Tuning a nanobody against ribosomal protein bS20

The starting design was a 121-residue nanobody lying across the helices of small ribosomal subunit protein bS20 from an Alphaproteobacteria bacterium. All structures and binding verdicts here were computed, and none was checked by experiment.

Target: MADHKSALKRIRQTKVRTARNKDRISRIRTFIKKFISSLGSKDANATFKAAQSEIQRGVTKGVLHKNTAGRKISRLNKMLKASEVK

Starting nanobody: QVQLQESGGGLVQAGGSLRLSCAASGRTFSIYYYGWYRQAPGKERELVATITNGGTPQYADSVRGRFTIARDNAKNTVYLQMNSLNPEDTAVYYCNAFAFNEGTLEVETYWGQGTQVTVSS

Structure prediction before any mutation:
């Protein structure tokens, strides 16, 4: 029979972990949006590096698989190169 | 899935003007970027103009001052106003878009079928 205090602790820890993961995904989303909106401007390289960094942190924190993160970064890089004028 | 349909191409005399349109339709993603590209016979496809969701345009040197890109987000449409056309502008013009699914964090790239622009001397 599970300890009542252990069950409550696990529920509380699950709520904190879920909120932290949601916040990290939301941060990744925000940085990707900033990058895409900067395409064609001089800011595009800096925002790409920032989005790449946040995606890689998603892997480190366990909210993204490394293969998924690699594919997302590769697609963003292709977009950066395709959007370069001249 | 987003579908892009270009229109407004045709035959025009040198010095003339054309306005291209690209209407986006289909499944809802946020469209953060439109681009116009062109490909002349025997040449590689080249970027002509871009516009972001913030409305910031960029232009290739070859069209700067002659072409204007604009977007109408309410109609999911992007336009390319082409003035002072010359025969070197003859090409198939393609619309391109980057759409972003905020839920999955996926970016998709879409291309139109192209519209022919022919500038006669």
């Amino acid at each position: 029979m599970a300890d009542h205090k252990s069950a409550l602790k696990r529920i509380r820890q699950t709520k904190v972990r879920t909120a932290r993961n949601k916040d990290r995904i939301s941060r990744i989303r925000t940085f990707i949006k900033k990058f895409i909106s900067s395409l064609g401007s001089k800011d595009a390289n800096a925002t790409f590096k920032a989005a790449q960094s946040e995606i890689q942190r998603g892997v480190t924190k366990g909210v993204l698989h490394k293969n998924t993160a690699g594919r997302k970064i590769s697609r963003l890089n292709k977009m950066l190169k395709a959007s370069e004028v001249k | 899935q987003v579908q892009l349909q270009e229109s407004g191409g045709g035959l025009v005399q040198a010095g003339g003007s054309l306005r291209l349109s690209c209407a986006a339709s289909g499944r809802t993603f946020s469209i953060y970027y439109y681009g116009w590209y062109r490909q002349a016979p025997g040449k590689e496809r080249e970027l002509v103009a871009t516009i972001t969701n913030g409305g910031t345009p960029q232009y290739a040197d070859s069209v700067r001052g002659r072409f204007t890109i604009a977007r109408d987000n309410a109609k999911n449409t992007v336009y390319l106003q082409m003035n002072s056309l010359n025969p070197e502008d003859t090409a198939v013009y393609y619309c391109n878009a980057f759409a972003f699914n905020e839920g999955t964090l996926e970016v998709e790239t879409y291309w139109g079928q192209g519209t022919q622009v022919t500038v006669s001397s």

Numbering runs sequentially along each chain, with no antibody scheme, and every mutation was on the nanobody. CDR3 supplied most of the hydrophobic contact: Phe100 rested on target Arg29, Ile32, Lys33 and Ile36, Leu105 on target Ile25, Ile28, Arg29 and Lys72, and both Phe98 and Val107 reached target Met79. Nanobody Glu102 and Glu106 formed salt bridges with target Lys33 and Lys72, respectively. CDR1, CDR2 and the framework covered the area around target Ser37, Gly40 and Ser83. Below, "the parent" means the best design at that point.

1. Looking at tryptophan in place of Glu102 and lysine in place of Val107, the predicted binding verdict was strongly unfavorable. No reliable pose emerged. Plausibly, it hurt to lose the salt bridge to target Lys33, or to put a charge where valine had touched target Ile36 and Met79.

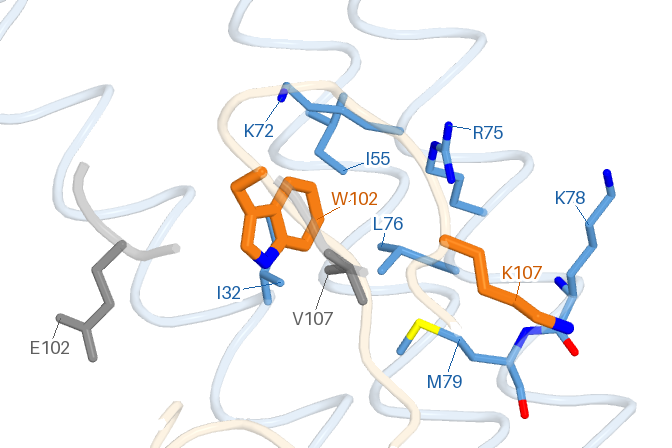
Trp102 and Lys107 laid onto the parent's pose near target Ile32 and Met79, with old side chains gray, new ones orange and target residues blue. Dashes in these pictures mark polar contacts in a single prediction; only those that persist from model to model count as bonds in the text.

2. With aspartate in place of Tyr33, proline in place of Thr50 and phenylalanine in place of Gln58, predicted binding deteriorated sharply, leaving no dependable pose. Tyr33 in CDR1 had covered target Leu39 and Ser83, while Gln58 in CDR2 had hydrogen-bonded to the backbone of target Gly40. A phenyl ring cannot make that bond, and proline may have distorted CDR2.

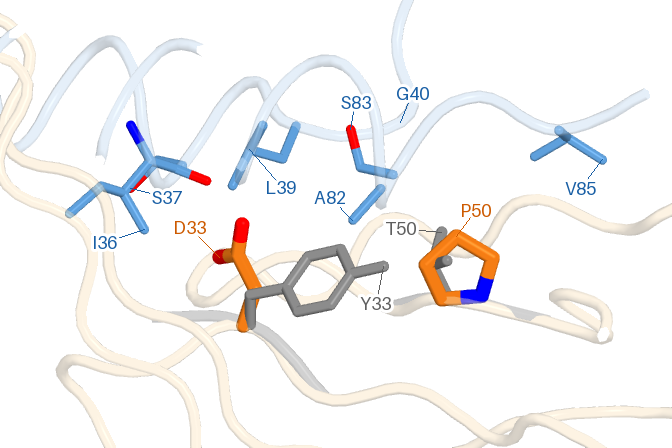
Asp33 and Pro50 laid onto the parent's pose, with target Leu39, Gly40 and Ser83.

3. Honestly, the mutant with arginine in place of Tyr33, tyrosine in place of Phe100 and glutamine in place of Glu106 looked like a big step backward in the prediction. Its placement was uncertain. Adding a positive charge and removing the salt bridge to target Lys72 probably suited this basic surface poorly.

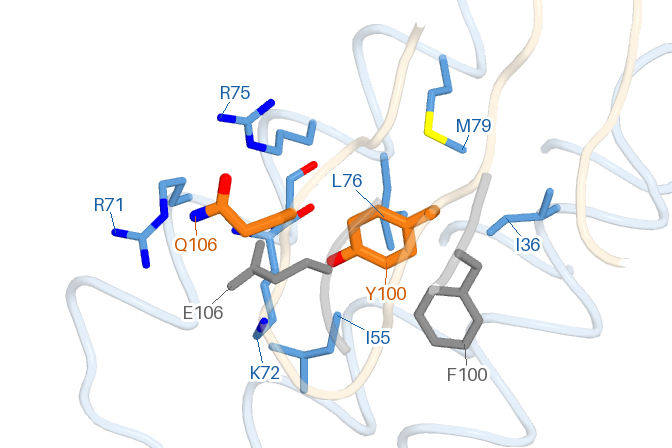
Tyr100 and Gln106 laid onto the parent's pose, with target Ile36 and Lys72.

4. For glutamate in place of Tyr33, histidine in place of Thr50 and glycine in place of Glu106, the computed verdict was very unfavorable, without a trustworthy pose. Glycine could not keep the salt bridge to target Lys72, and an acid beside hydrophobic target Leu39 may have been costly.

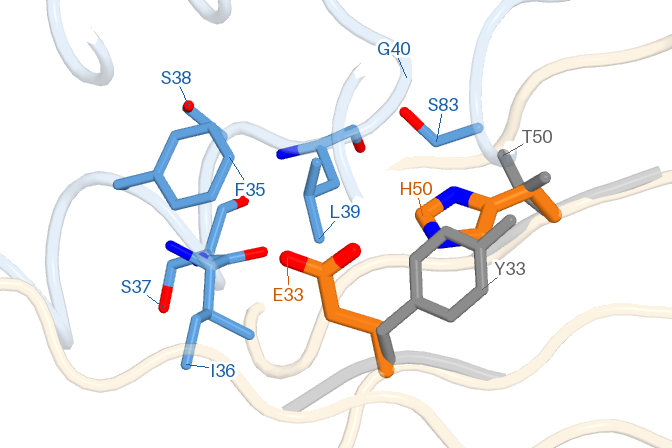
Glu33 and His50 laid onto the parent's pose, with target Ile36, Leu39 and Ser83.

5. With phenylalanine in place of Leu105 and leucine in place of Val107, modelled binding fell steeply, and no clear pose was found. The originals had fitted against target Ile25 and Ile28, and Ile36 and Met79, respectively. Both replacements were still hydrophobic, which suggested a problem of size or shape.

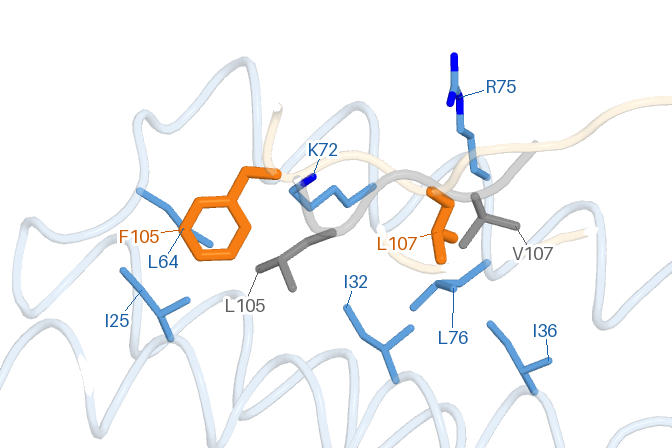
Phe105 and Leu107 with target Ile25, Ile36 and Lys72.

6. The mutant with phenylalanine in place of Tyr59, aspartate in place of Phe98 and tryptophan in place of Phe100 looked like a major predicted setback. It could not be placed reliably. Tyr59 had only grazed target Val85, so the likelier culprits were a charge where Phe98 had met target Leu39 and Met79, or the larger ring at position 100.

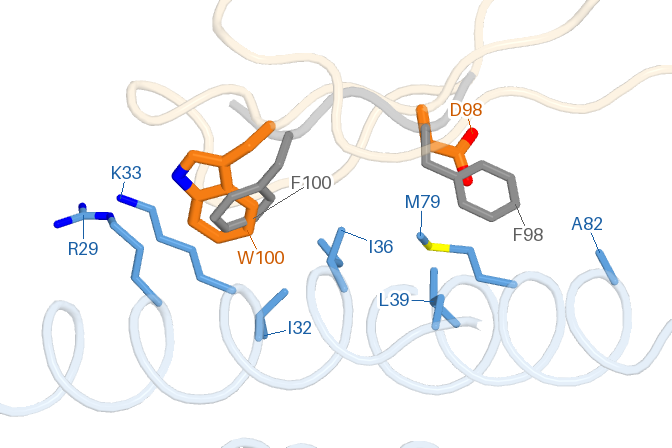
Trp100 and Asp98 with target Ile32, Leu39 and Met79.

7. Looking at histidine in place of Gln58 and isoleucine in place of Phe98, the predicted verdict was favorable, and this became the parent. His58 gave up the hydrogen bond to target Gly40 but lay against both Gly40 and Ser41. Ile98 kept target Met79 and exchanged Leu39 for Ile36. Nanobody Thr50 gained a hydrogen bond to the backbone of target Leu39, while framework Tyr37 lost its bond to target Ala82. The pair may have let CDR2 settle closer, though neither was tested alone.

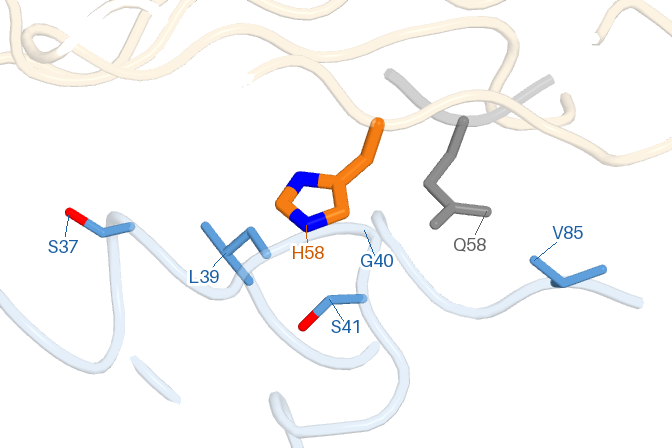
His58 with target Ser37, Gly40 and Ser41.

8. With tyrosine in place of Thr52, glutamate in place of Phe100 and aspartate in place of Thr104, binding was expected to deteriorate badly. No convincing pose remained. Thr52 had touched target Ser37, and Thr104 had just brushed target Lys72. Even on a basic target, glutamate was probably a poor substitute for the ring covering its Ile32 and Ile36.

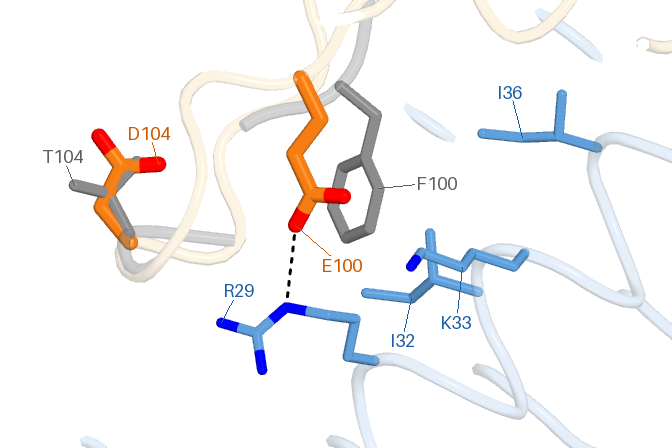
Glu100 and Asp104 with target Arg29, Ile32, Lys33 and Ile36.

9. Honestly, tyrosine in place of Phe100, arginine in place of Leu105 and isoleucine in place of Thr109 looked far worse in the model, with the pose unresolved. Thr109 had hardly met target Met79. Leu105 had sat against target Ile28 and Arg29, where arginine would likely face both burial and repulsion.

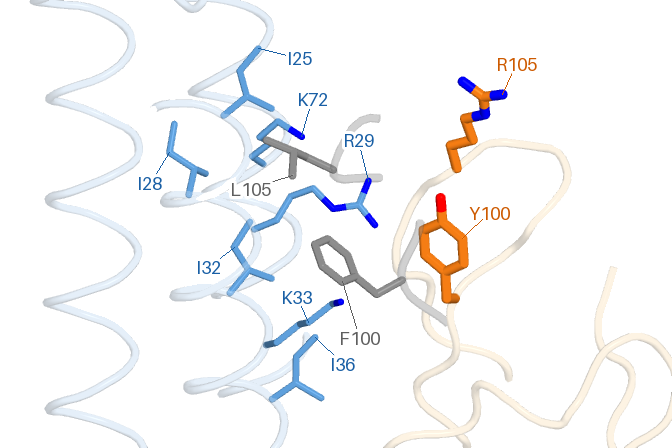
Tyr100 and Arg105 with target Ile28, Arg29 and Ile32.

10. For aspartate in place of both Glu106 and Glu108, the computed verdict was neutral, so the parent stayed. Asp106 kept the salt bridge to target Lys72. The shorter Asp108 scarcely reached target Arg75, which glutamate had bridged in the parent, apparently at little cost.

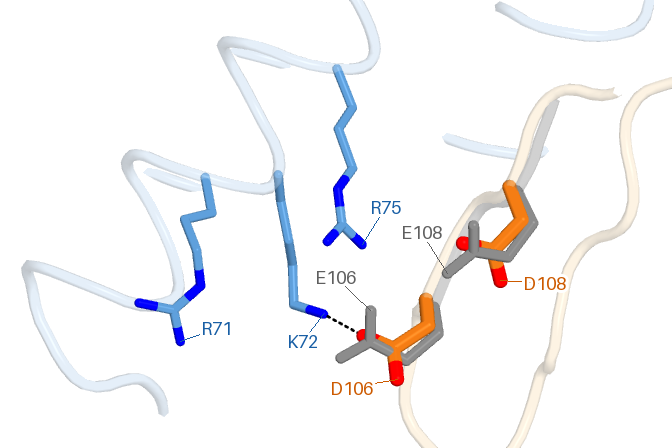
Asp106 and Asp108 with target Arg71, Lys72 and Arg75.

11. With alanine in place of both Tyr32 and Tyr33, and aspartate in place of Glu108, predicted binding improved, and all three were carried forward. Position 32 switched from target Lys33 to Ile36, position 33 largely let go of target Ile36 and Leu39, and Asp108 held the bridge to target Arg75 this time. Elsewhere, nanobody Thr50 and Val107 gained packing against target Leu39 and Leu76, respectively, and His58 hydrogen-bonded to the backbone of target Ser37. Trimming CDR1 may have helped the other loops seat, although its contribution was not isolated.

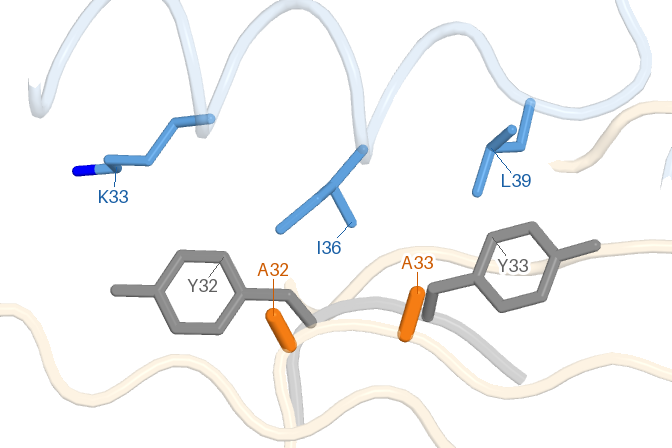
Ala32 and Ala33 with target Lys33, Ile36 and Leu39.

12. The mutant with phenylalanine in place of both Thr52 and Leu105 looked like a large step backward in predicted binding. Phe105 kept leucine's contacts, but position 52 left target Ser37 for Leu39, Ala82 and Ser83. The nanobody shifted, perhaps to accommodate that ring, and framework Tyr37 and Leu47 lost their packing.

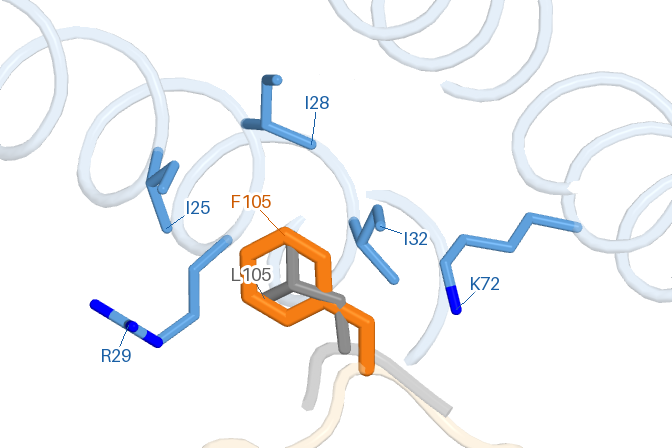
Phe105 with target Ile25, Ile28, Arg29 and Lys72.

13. Looking at leucine in place of Phe100 and tryptophan in place of Leu105, the modelled verdict was strongly unfavorable. Trp105 added target Ile32 and Leu64, but Leu100 retained only target Lys33, losing Arg29, Ile32 and Ile36. The extra reach apparently did not compensate for uncovering that helix face.

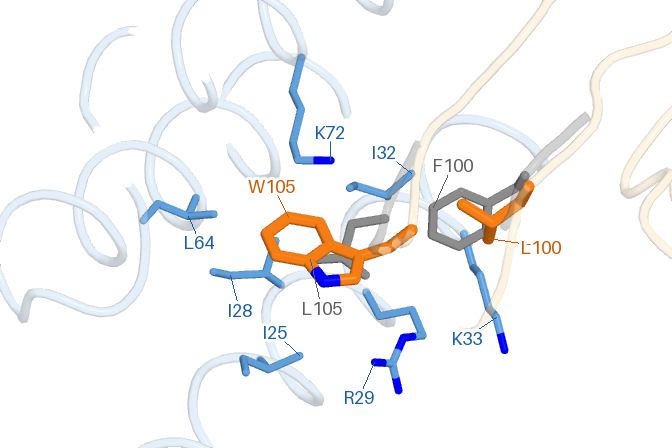
Trp105 and Leu100 with target Ile32, Lys33 and Leu64.

14. With alanine in place of Thr52, serine in place of Asn53 and aspartate in place of Gly54, predicted binding persisted about unchanged, and the parent was kept. Ala52 still touched target Ser37, and the other two positions had no lasting contact before or after, which probably explained the tolerance.

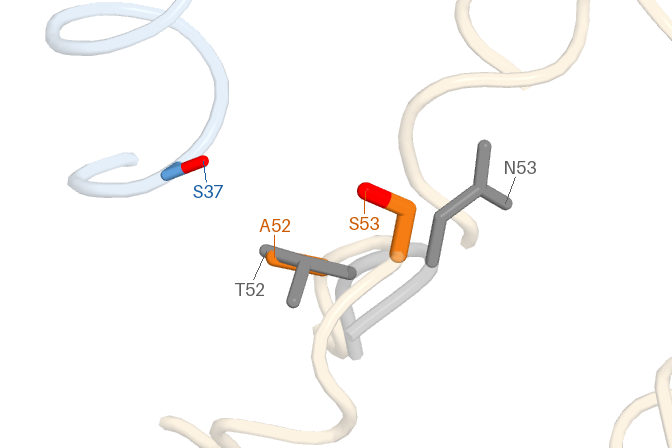
Ala52 and Ser53 with target Ser37.

15. Honestly, threonine in place of His58 with tryptophan in place of both Leu105 and Val107 looked like a severe predicted loss. Thr58 lacked the hydrogen bond to target Ser37, and Trp105 lost target Ile28. Trp107 abandoned target Leu76 and Met79 for the patch Phe100 had covered in the parent, suggesting it was too large for valine's site.

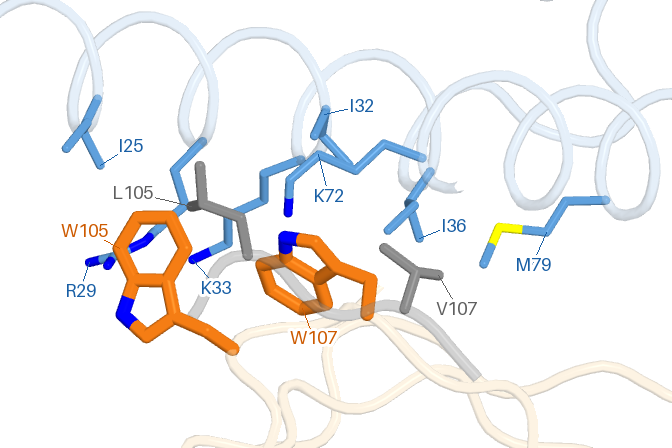
Trp107 and Trp105 with target Arg29, Ile36 and Met79.

16. For isoleucine in place of Tyr59, leucine in place of Phe100 and phenylalanine in place of Leu105, the computed verdict was unfavorable, though less drastically. Position 59 lost a marginal contact with target Gly40, Leu100 missed target Ile36, and Phe105 traded target Arg29 for Ile32 and Leu64. New backbone hydrogen bonds formed elsewhere, but seemingly did not offset losses that included nanobody Thr50's hold on target Leu39.

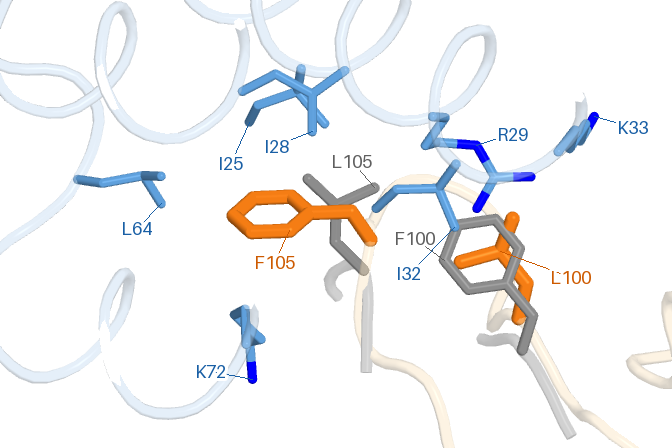
Phe105 and Leu100 with target Arg29, Ile32 and Leu64.

17. With tyrosine in place of Thr52 and methionine in place of Phe100, expected binding deteriorated greatly. Met100 lost target Arg29, and Tyr52 moved from target Ser37 to Leu39 and Ser83. The pose shifted and framework packing was lost as in mutant 12, again implicating a ring at position 52.

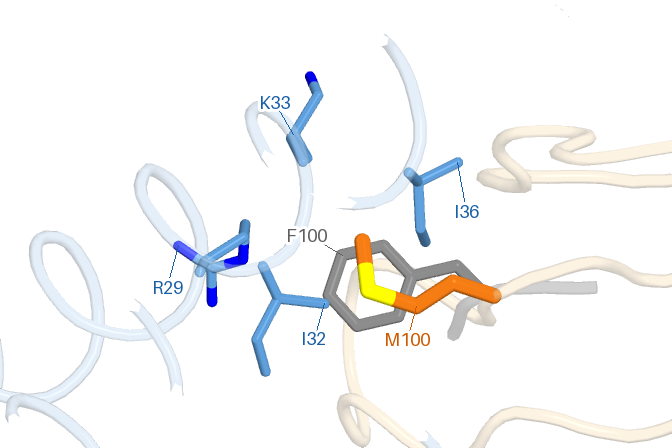
Met100 with target Arg29, Ile32, Lys33 and Ile36.

The best design overall was mutant 11, with a confidently predicted interface that ranked above the start. It carried Ala32, Ala33, His58, Ile98 and Asp108.

Final nanobody: QVQLQESGGGLVQAGGSLRLSCAASGRTFSIAAYGWYRQAPGKERELVATITNGGTPHYADSVRGRFTIARDNAKNTVYLQMNSLNPEDTAVYYCNAIAFNEGTLEVDTYWGQGTQVTVSS

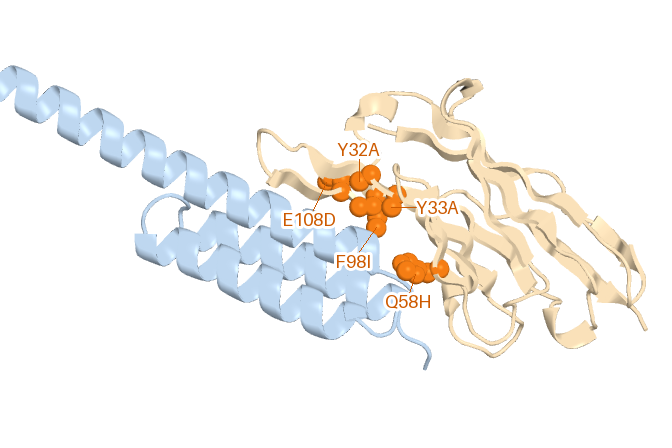
The final complex, with the target pale blue, the nanobody pale orange and side chains that differ from the start as orange spheres.

The predictions favor a closely fitted hydrophobic CDR3: Phe100 across target Arg29, Ile32, Lys33 and Ile36, Leu105 against target Ile25 and Ile28, and compact Ile98 and Val107 around target Met79. Acids flank that core, with nanobody Glu102 pairing with target Lys33 and Asp108 with target Arg75, and either acid tolerated at nanobody position 106. They also favor small residues at nanobody positions 32, 33 and 52, with Thr50 and His58 hydrogen-bonding to the target backbone and framework Tyr37 and Leu47 resting on target Ala82 and Ser83.

They argue against replacing nanobody Phe100, adding bulk or charge at 105 or 107, placing a charge at 33 or 98, or putting a ring at 52. Since every mutant combined mutations, these preferences for individual positions remain inferences.